# Designing a nanobody against a TfoX N-terminal domain-containing protein

The target is a TfoX N-terminal domain-containing protein from Rubellimicrobium mesophilum.

Target sequence: MDLAMRDRDLEQRLRADLTTRDGITETTMFGSLAFLLRGNLLACASHEGLLARLGRGNEGWALALPGVTTPMSGTRSMKGWVRLPPGLAADPALRARVLDAATAFVASLPPK

Starting nanobody, numbered sequentially and not by an antibody scheme: EVQLVESGGGLVQAGGSLRLSCVASGITLSTSFMAWYRQPPGNERDWVATIYRDLTKYADSVKGRFTVSRDNAKNTLYLQMNSLEPEDTATYYCWDYFAKIWGQGTLVTVSS

The two are predicted to dock like this:
């Protein structure tokens, strides 16, 4: 059981979903696979599921899903972000919609 | 074109039961993210229940009394409402989070 920090199936699914999109790069952040769009963080995969940046005011629909939460950075809630638990992150239709929404928001940001 | 049509509303005495239906066309409910909302007279729409795949979530005010379900063969979403109270009086709407479409609503009146 050396999968406690990583979810290799989710990582492969995110690569398949994102690799053809223009401006996508990968990196490792805190032991998790992270995807950037033109230098801005878009999404991360870990054993806790899919972390995605939808943007403040755009995350409400996703938070209505059972088990989807606002992630925390220390004691601060990360408004505009969502975390899909692994079971929901494994759903290809839902994952595509979350990644499309995240891409649309992050694409609106200045590149880095 | 996506359409959602609610039915099954009516006048019922407190303690009674009703089952609401929401027939969908232009989408497949088994893969949609659906909710029931209600609008009491003179008030804003309040969330009632959410269903995605096998996952459901309920507002505290209706837990244990209302059950959301769907019949995939009929492409129909249901809301079974038991132990109705006068405070449940509202126009009930189904909502598709993915298509961003409301139904026209069905009125439920619960008398004392």
């Amino acid at each position: 059981m050396d999968l406690a920090m990583r979810d290799r199936d989710l990582e492969q699914r995110l690569r398949a979903d994102l690799t053809t999109r223009d401006g996508i790069t990968e990196t490792t952040m805190f032991g998790s696979l992270a995807f950037l769009l033109r230098g801005n963080l878009l999404a991360c995969a870990s054993h806790e599921g899919l972390l995605a940046r939808l943007g403040r005011g755009n995350e409400g629909w996703a938070l209505a899903l059972p088990g989807v939460t606002t992630p925390m950075s220390g004691t601060r809630s990360m408004k505009g972000w969502v975390r899909l638990p692994p079971g929901l992150a494994a759903d290809p239709a839902l994952r595509a919609r979350v990644l499309d929404a995240a891409t649309a928001f992050v694409a609106s940001l200045p590149p880095k | 074109e996506v359409q959602l049509v609610e039915s099954g509303g009516g006048l019922v005495q407190a303690g009674g039961s009703l089952r609401l239906s929401c027939v969908a066309s232009g989408i497949t409910l088994s893969t949609s993210f659906m909710a029931w909302y209600r609008q009491p007279p003179g008030n804003e729409r309040d969330w009632v229940a959410t269903i995605y795949r096998d996952l459901t979530k309920y507002a505290d005010s209706v837990k244990g009394r209302f059950t959301v379900s769907r019949d995939n063969a009929k492409n129909t979403l249901y809301l079974q409402m038991n132990s109705l109270e006068p405070e449940d009086t509202a126009t009930y709407y189904c909502w598709d989070y993915f298509a961003k479409i409301w139904g026209q609503g069905t009125l439920v009146t619960v008398s004392s």

All structures and outcomes here are computed predictions, and none has been checked by experiment.

## The CDR loops and target Asp91

Problem 1. Does Y52K compromise binding?

Solution. Yes, predicted binding is far worse. In the binder's CDR2, Tyr52 packs against target Leu65, Leu88, Asp91 and Leu94 and hydrogen-bonds to Asp91. With lysine, no reliable pose emerges. Although lysine could pair with an aspartate, its slender, charged side chain probably cannot replace a ring among leucines. The starting design remains the baseline, the best so far.

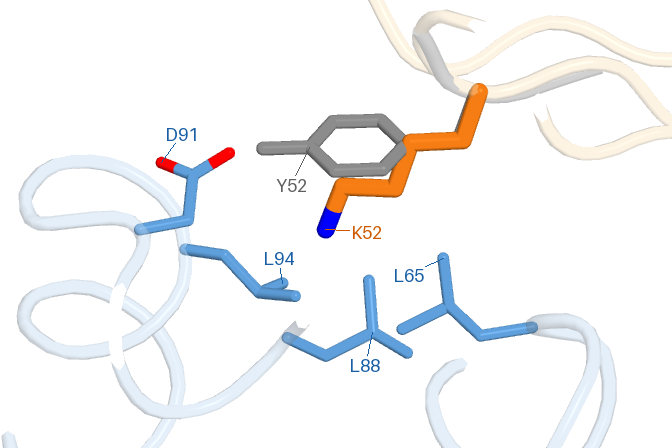
Y52K laid onto the earlier pose near target Leu65, Leu88, Asp91 and Leu94, with the old side chain gray, the new one orange and target residues blue, as in all close-ups. These views use one predicted model apiece and draw its polar contacts as dashes; the description keeps to bonds found in a majority of the models.

Problem 2. Y52D/F98L: keep or toss?

Solution. Toss; modelled binding worsens sharply. The binder gives up both Tyr52 and the CDR3 ring of Phe98, which lies against target Trp61 and Arg97, and the complex cannot be placed with confidence. Aspartate would bring negative charge close to the target's leucines and Asp91, but this round cannot divide the blame between the substitutions.

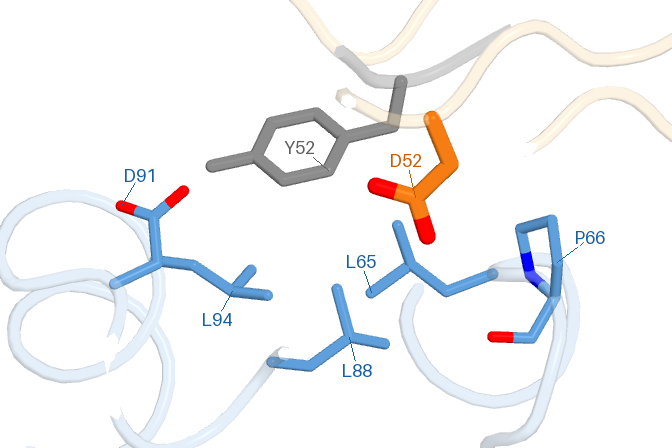
Y52D laid onto the earlier pose, with target Leu65, Pro66, Leu88, Asp91 and Leu94.

Problem 3. Predict the effect of F33Y on complex formation.

Solution. It is predicted to be disfavored. Binder Phe33, in CDR1, rests on target Trp61, Ala64 and Leu65. Tyrosine adds hydrogen bonds to the backbone of Trp61 and Leu65 but stops packing on Ala64, while binder Tyr52 loses target Leu88. Fitting a hydroxyl into this nonpolar patch may cost more than the bonds repay. Phe33 stays.

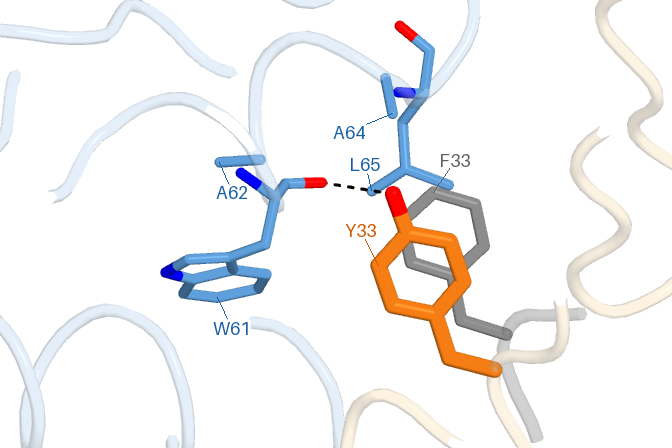
F33Y beside target Trp61, Ala62, Ala64 and Leu65.

Problem 4. What does R53K do to affinity?

Solution. Nothing meaningful; predicted affinity holds steady. Binder Arg53, in CDR2, forms a salt bridge with target Asp91, and lysine does the same. Either positive side chain seems adequate at this loop, and the baseline retains arginine.

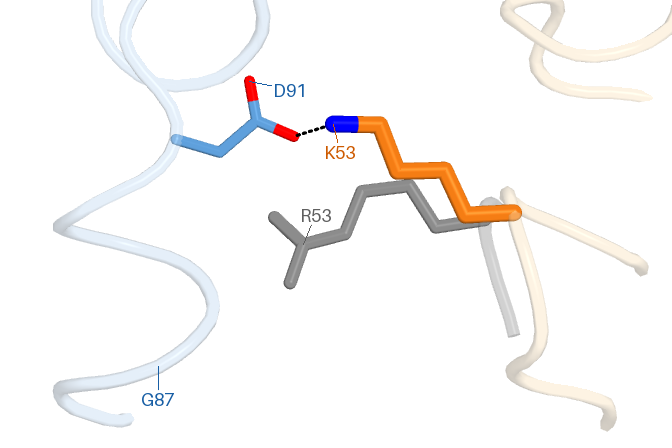
R53K with target Gly87 and Asp91.

## The surface around target Trp61

Problem 5. Where does F98Q land relative to the baseline?

Solution. Far below it in predicted binding. Binder Phe98 touches both Trp61 and Arg97 of the target, whereas glutamine reaches only Arg97. A flexible amide is probably a poor stand-in for a flat ring between these helical residues, and it is rejected.

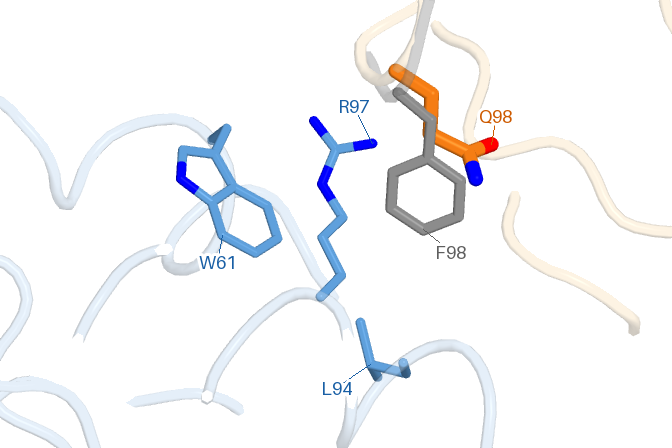
F98Q among target Trp61, Leu94 and Arg97.

Problem 6. Is binding compromised by Y97K?

Solution. Yes, severely, according to the prediction. Binder Tyr97, in CDR3, covers target Trp61 and Ala64, and the lysine variant has no dependable pose. The likely reason is that a broad ring gives way to a charge with no evident partner. Tyr97 stays.

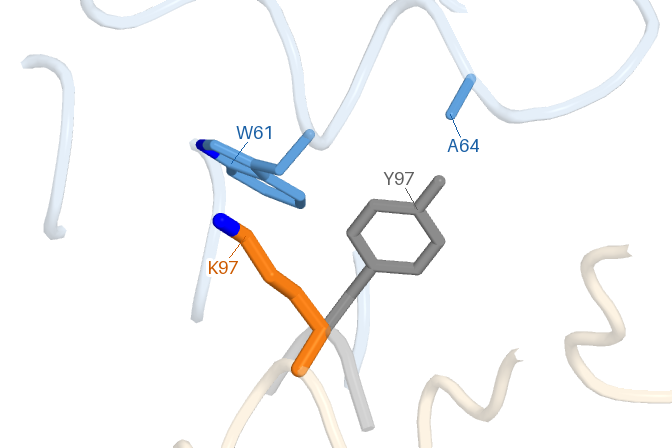
Y97K near target Trp61 and Ala64.

Problem 7. Is F33M one to keep or toss?

Solution. Either; computed binding is about the same. Methionine at binder position 33 preserves the packing on target Trp61, Ala64 and Leu65, suggesting that this site needs nonpolar bulk but not necessarily a ring. Binder Tyr52 again loses target Leu88, so that loss alone is unlikely to explain round 3. The baseline keeps Phe33.

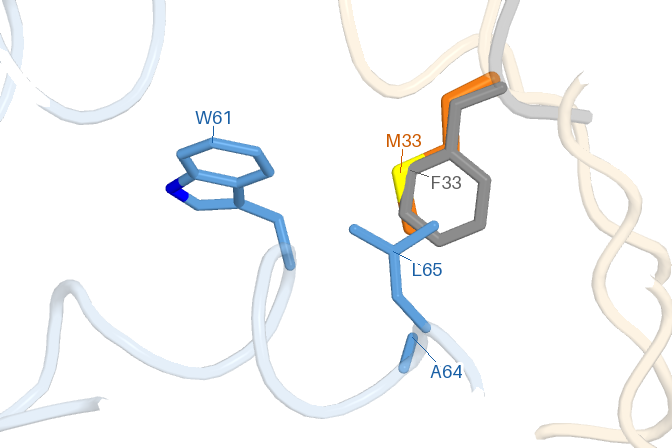
F33M against target Trp61, Ala64 and Leu65.

## CDR2 and the neighboring contacts

Problem 8. How should R53N affect complex formation?

Solution. It is predicted to leave it essentially unaffected. Binder Asn53 replaces the salt bridge to target Asp91 with a neutral hydrogen bond. Taken with R53K, this suggests that a polar partner suffices and the charge is optional. Arg53 remains.

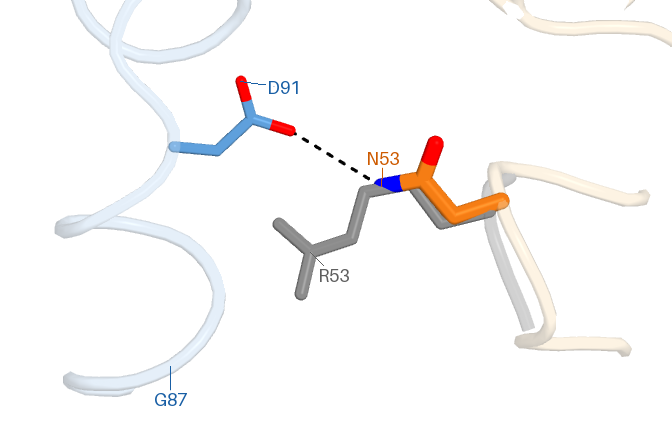
R53N with target Gly87 and Asp91.

Problem 9. What happens to affinity with T50S?

Solution. Predicted affinity rises. Binder Thr50, in CDR2, only grazes target Ala64, while serine hydrogen-bonds to that residue's backbone. Both carry a hydroxyl, but shedding threonine's methyl group plausibly frees it to find a better angle. T50S enters the baseline.

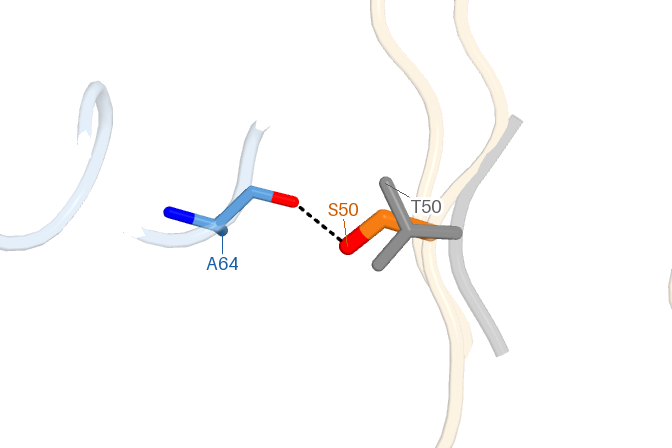
T50S next to target Ala64.

Problem 10. Where does F33P stand against the new baseline?

Solution. Far below it in modelled binding. Binder Phe33 packs on target Trp61, Ala64 and Leu65; with proline, the pose becomes uncertain. Proline has little reach, lacks a backbone NH and may distort the end of CDR1. It is discarded.

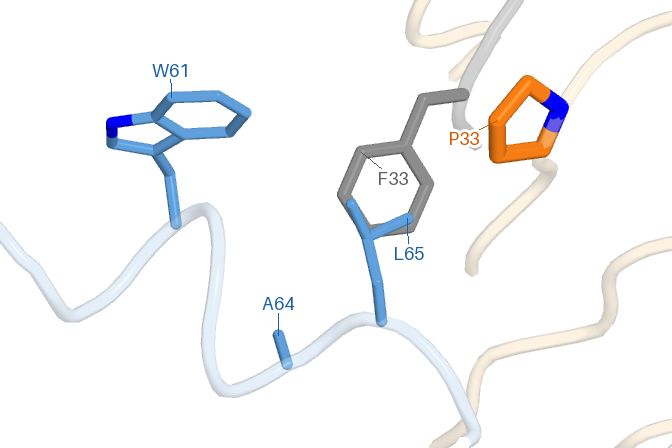
F33P near target Trp61, Ala64 and Leu65.

Problem 11. Does Y52R weaken binding?

Solution. Yes, the predicted loss is large. No convincing complex forms once arginine replaces binder Tyr52, with its leucine contacts and hydrogen bond to target Asp91. As with lysine, possible attraction to Asp91 apparently cannot make up for putting a charge among target Leu65, Leu88 and Leu94. Tyr52 stays.

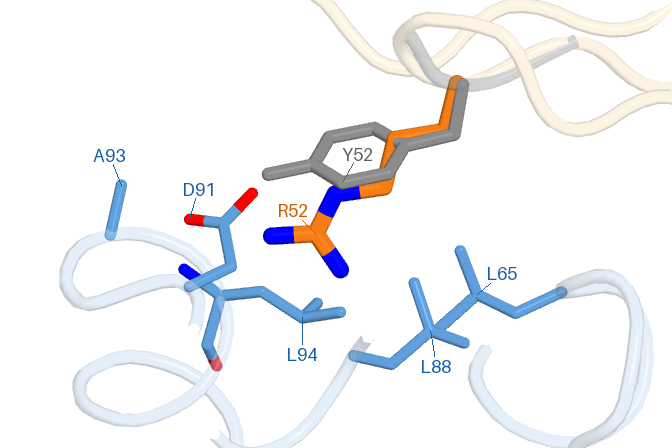
Y52R laid onto the earlier pose, with target Leu65, Leu88, Asp91, Ala93 and Leu94.

Problem 12. F98L on its own: keep or toss?

Solution. Toss; expected binding falls steeply. In the current baseline, binder Phe98 packs only on target Arg97. Leucine keeps that contact and adds a hydrogen bond to it through the backbone, so the contacts do not explain the drop. Since polar glutamine and nonpolar leucine both fare badly, the flat aromatic face may be what matters.

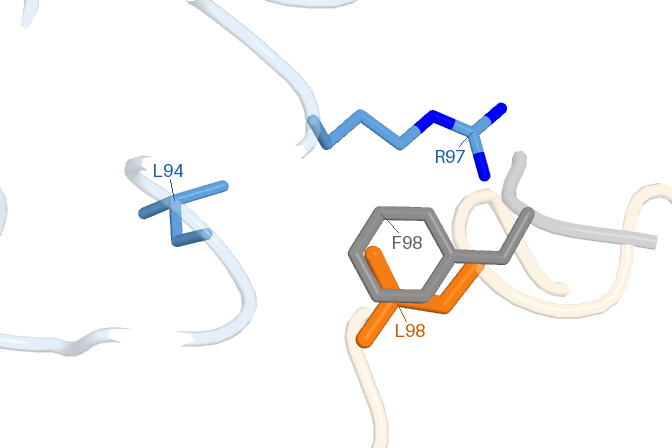
F98L beside target Leu94 and Arg97.

Problem 13. Predict how K57Y affects complex formation.

Solution. It is predicted to be strongly disfavored. Binder Lys57, in CDR2, packs on target Pro66 and, in this baseline, hydrogen-bonds to the backbone of Leu63. The tyrosine variant yields no trustworthy pose. Lysine's flexible chain can deliver an amine to carbonyls at a helix end, which a rigid ring probably cannot imitate. Lys57 is retained.

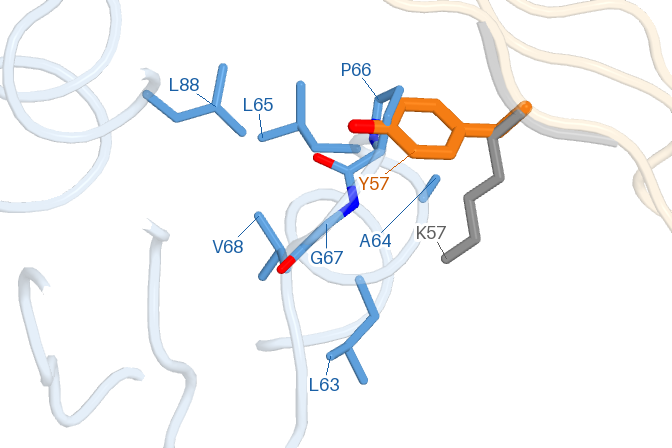
K57Y laid onto the earlier pose, with target Leu63 through Val68 and Leu88.

## The target's helices and the Pro66 loop

Problem 14. What does F98W do to affinity?

Solution. It raises predicted affinity. Where binder Phe98 touches only target Arg97, tryptophan packs on Trp61, Leu94 and Arg97. Its larger ring system appears to span the space between the helices, consistent with the preference for an aromatic face suggested by rounds 5 and 12. F98W joins T50S in the baseline.

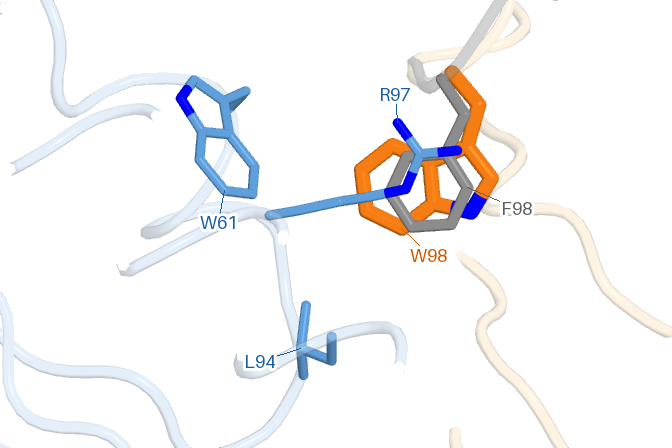
F98W among target Trp61, Leu94 and Arg97.

Problem 15. Where does Y97I land relative to the baseline?

Solution. Below it in predicted binding. Isoleucine at binder position 97 holds on to target Trp61 but loses the contact Tyr97 makes with Ala64. Binder Ser50 and Lys57 begin packing on Ala64, evidently without compensating. A compact, branched side chain probably covers this helix less well than a ring, and Tyr97 remains.

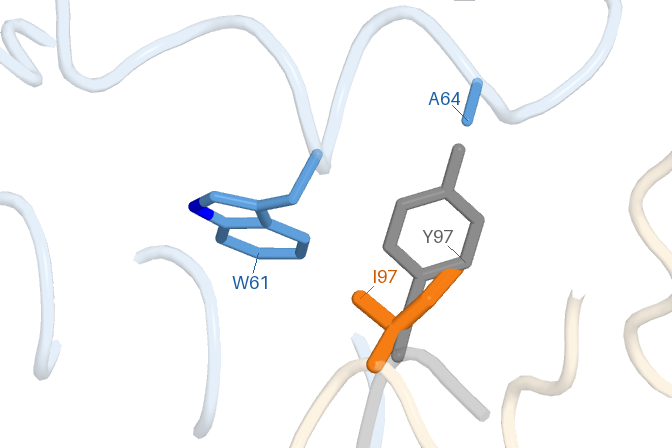
Y97I against target Trp61 and Ala64.

Problem 16. Does Y52F/T56L compromise binding?

Solution. Yes, modelled binding is weaker. Binder Phe52 keeps the packing on target Leu65, Leu88, Asp91 and Leu94 but cannot hydrogen-bond to Asp91. Binder residue 56, also in CDR2, merely brushes target Pro66 as either threonine or leucine. The missing hydroxyl is a plausible cause, though neither substitution is tested alone. Neither is carried forward.

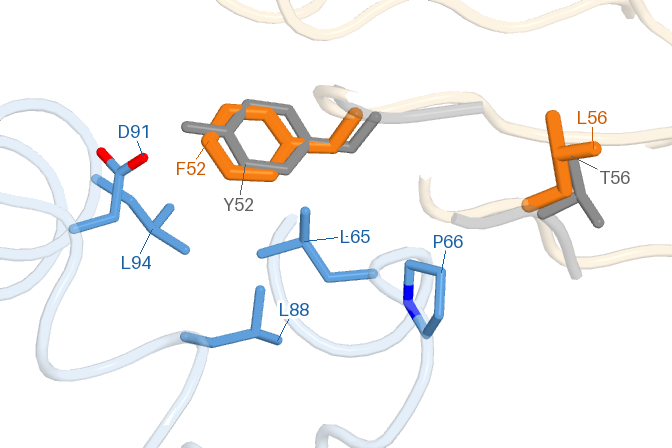
Y52F/T56L with target Leu65, Pro66, Leu88, Asp91 and Leu94.

Problem 17. Keep or toss F33V?

Solution. Toss; predicted binding worsens. Of the target residues under binder Phe33, valine retains Leu65 and lets go of Trp61 and Ala64. Binder Ser50 gains packing on Ala64, but binder Trp98 loses target Leu94. Valine is nonpolar like the tolerated methionine, so its shorter reach is the likely shortcoming.

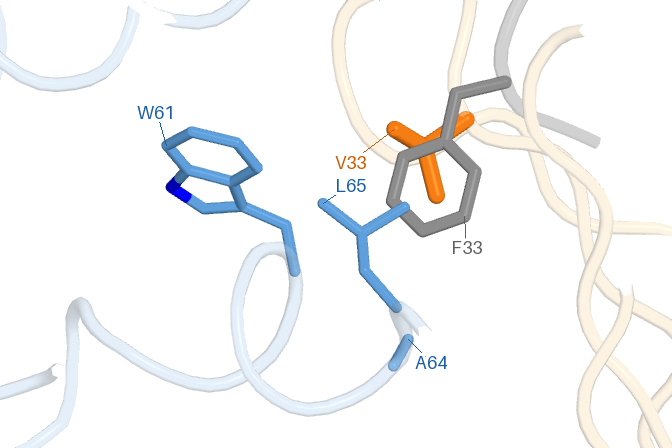
F33V near target Trp61, Ala64 and Leu65.

Problem 18. Predict the effect of F33L/L55G on complex formation.

Solution. It is predicted to be favored. Binder Leu33 packs on target Ala64 and Leu65, giving up phenylalanine's contact with Trp61. In CDR2, binder Leu55 packs on target Pro66 and Leu88, whereas glycine scarcely meets Pro66.

The gains appear elsewhere. Binder Ser50 now packs on target Ala64, and binder Lys57 adds a hydrogen bond to the backbone of target Val68. Binder Tyr52 picks up packing on target Pro66 and loses it on Asp91, while keeping its hydrogen bond there. Smaller side chains may let CDR2 settle more snugly against the target loop, but neither substitution can be credited alone. Both enter the baseline.

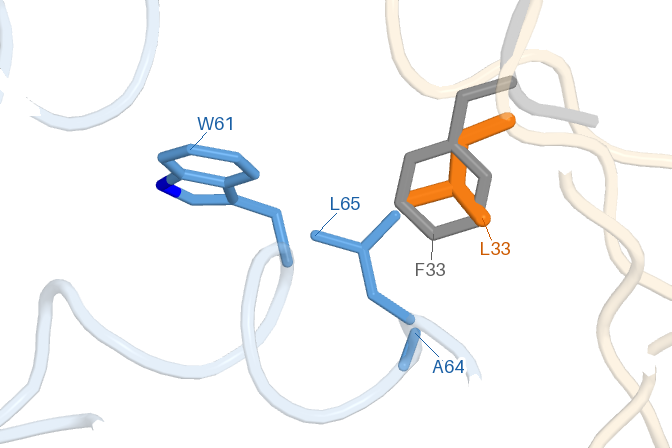
F33L with target Trp61, Ala64 and Leu65.

Problem 19. What does Y97P do to affinity?

Solution. It lowers predicted affinity greatly. Binder Tyr97 lies against target Trp61 and Ala64, but proline makes only a glancing contact with Trp61, and binder Leu33 loses target Ala64 too. Proline probably removes needed surface and may also constrain CDR3. The baseline is unchanged.

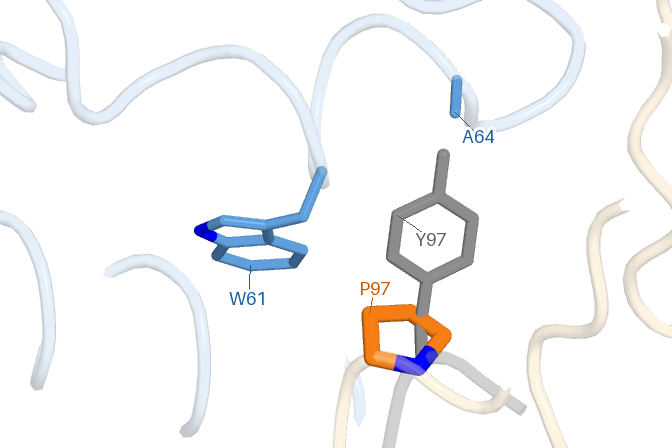
Y97P near target Trp61 and Ala64.

## What the target asks of a binder

The best design is that of round 18, carrying F33L/T50S/L55G/F98W. Its interface is modelled with confidence, and its predicted binding is far better than that of the starting nanobody.

Final sequence: EVQLVESGGGLVQAGGSLRLSCVASGITLSTSLMAWYRQPPGNERDWVASIYRDGTKYADSVKGRFTVSRDNAKNTLYLQMNSLEPEDTATYYCWDYWAKIWGQGTLVTVSS

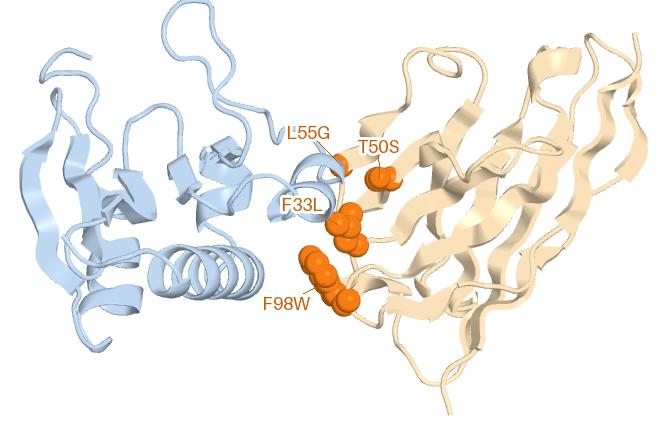
The whole final complex, with the target pale blue, the binder pale orange and side chains that differ from the start as orange spheres.

The predictions favor aromatic side chains at binder positions 52, 97 and 98. Tyr52 lies among target Leu65, Pro66, Leu88 and Leu94 while hydrogen-bonding to Asp91. Tyr97 covers target Trp61 and Ala64, and Trp98 spans target Trp61, Leu94 and Arg97. Binder position 33 suits a nonpolar side chain long enough to reach target Ala64 and Leu65: phenylalanine, methionine or, alongside Gly55, leucine.

Among polar contacts, the predictions favor binder Ser50, bonded to the backbone of target Ala64, and binder Lys57, bonded to the backbone of target Leu63, Leu65 and Val68. Binder position 53 is more forgiving, with arginine, lysine or asparagine each able to meet target Asp91.

On the binder, they argue against charge at 52, lysine or isoleucine at 97, glutamine or leucine at 98, tyrosine at 33 or 57, valine at 33, and proline at 33 or 97. An added hydrogen bond is no guarantee of better predicted binding, and seems to help only when the surrounding side chains still fit.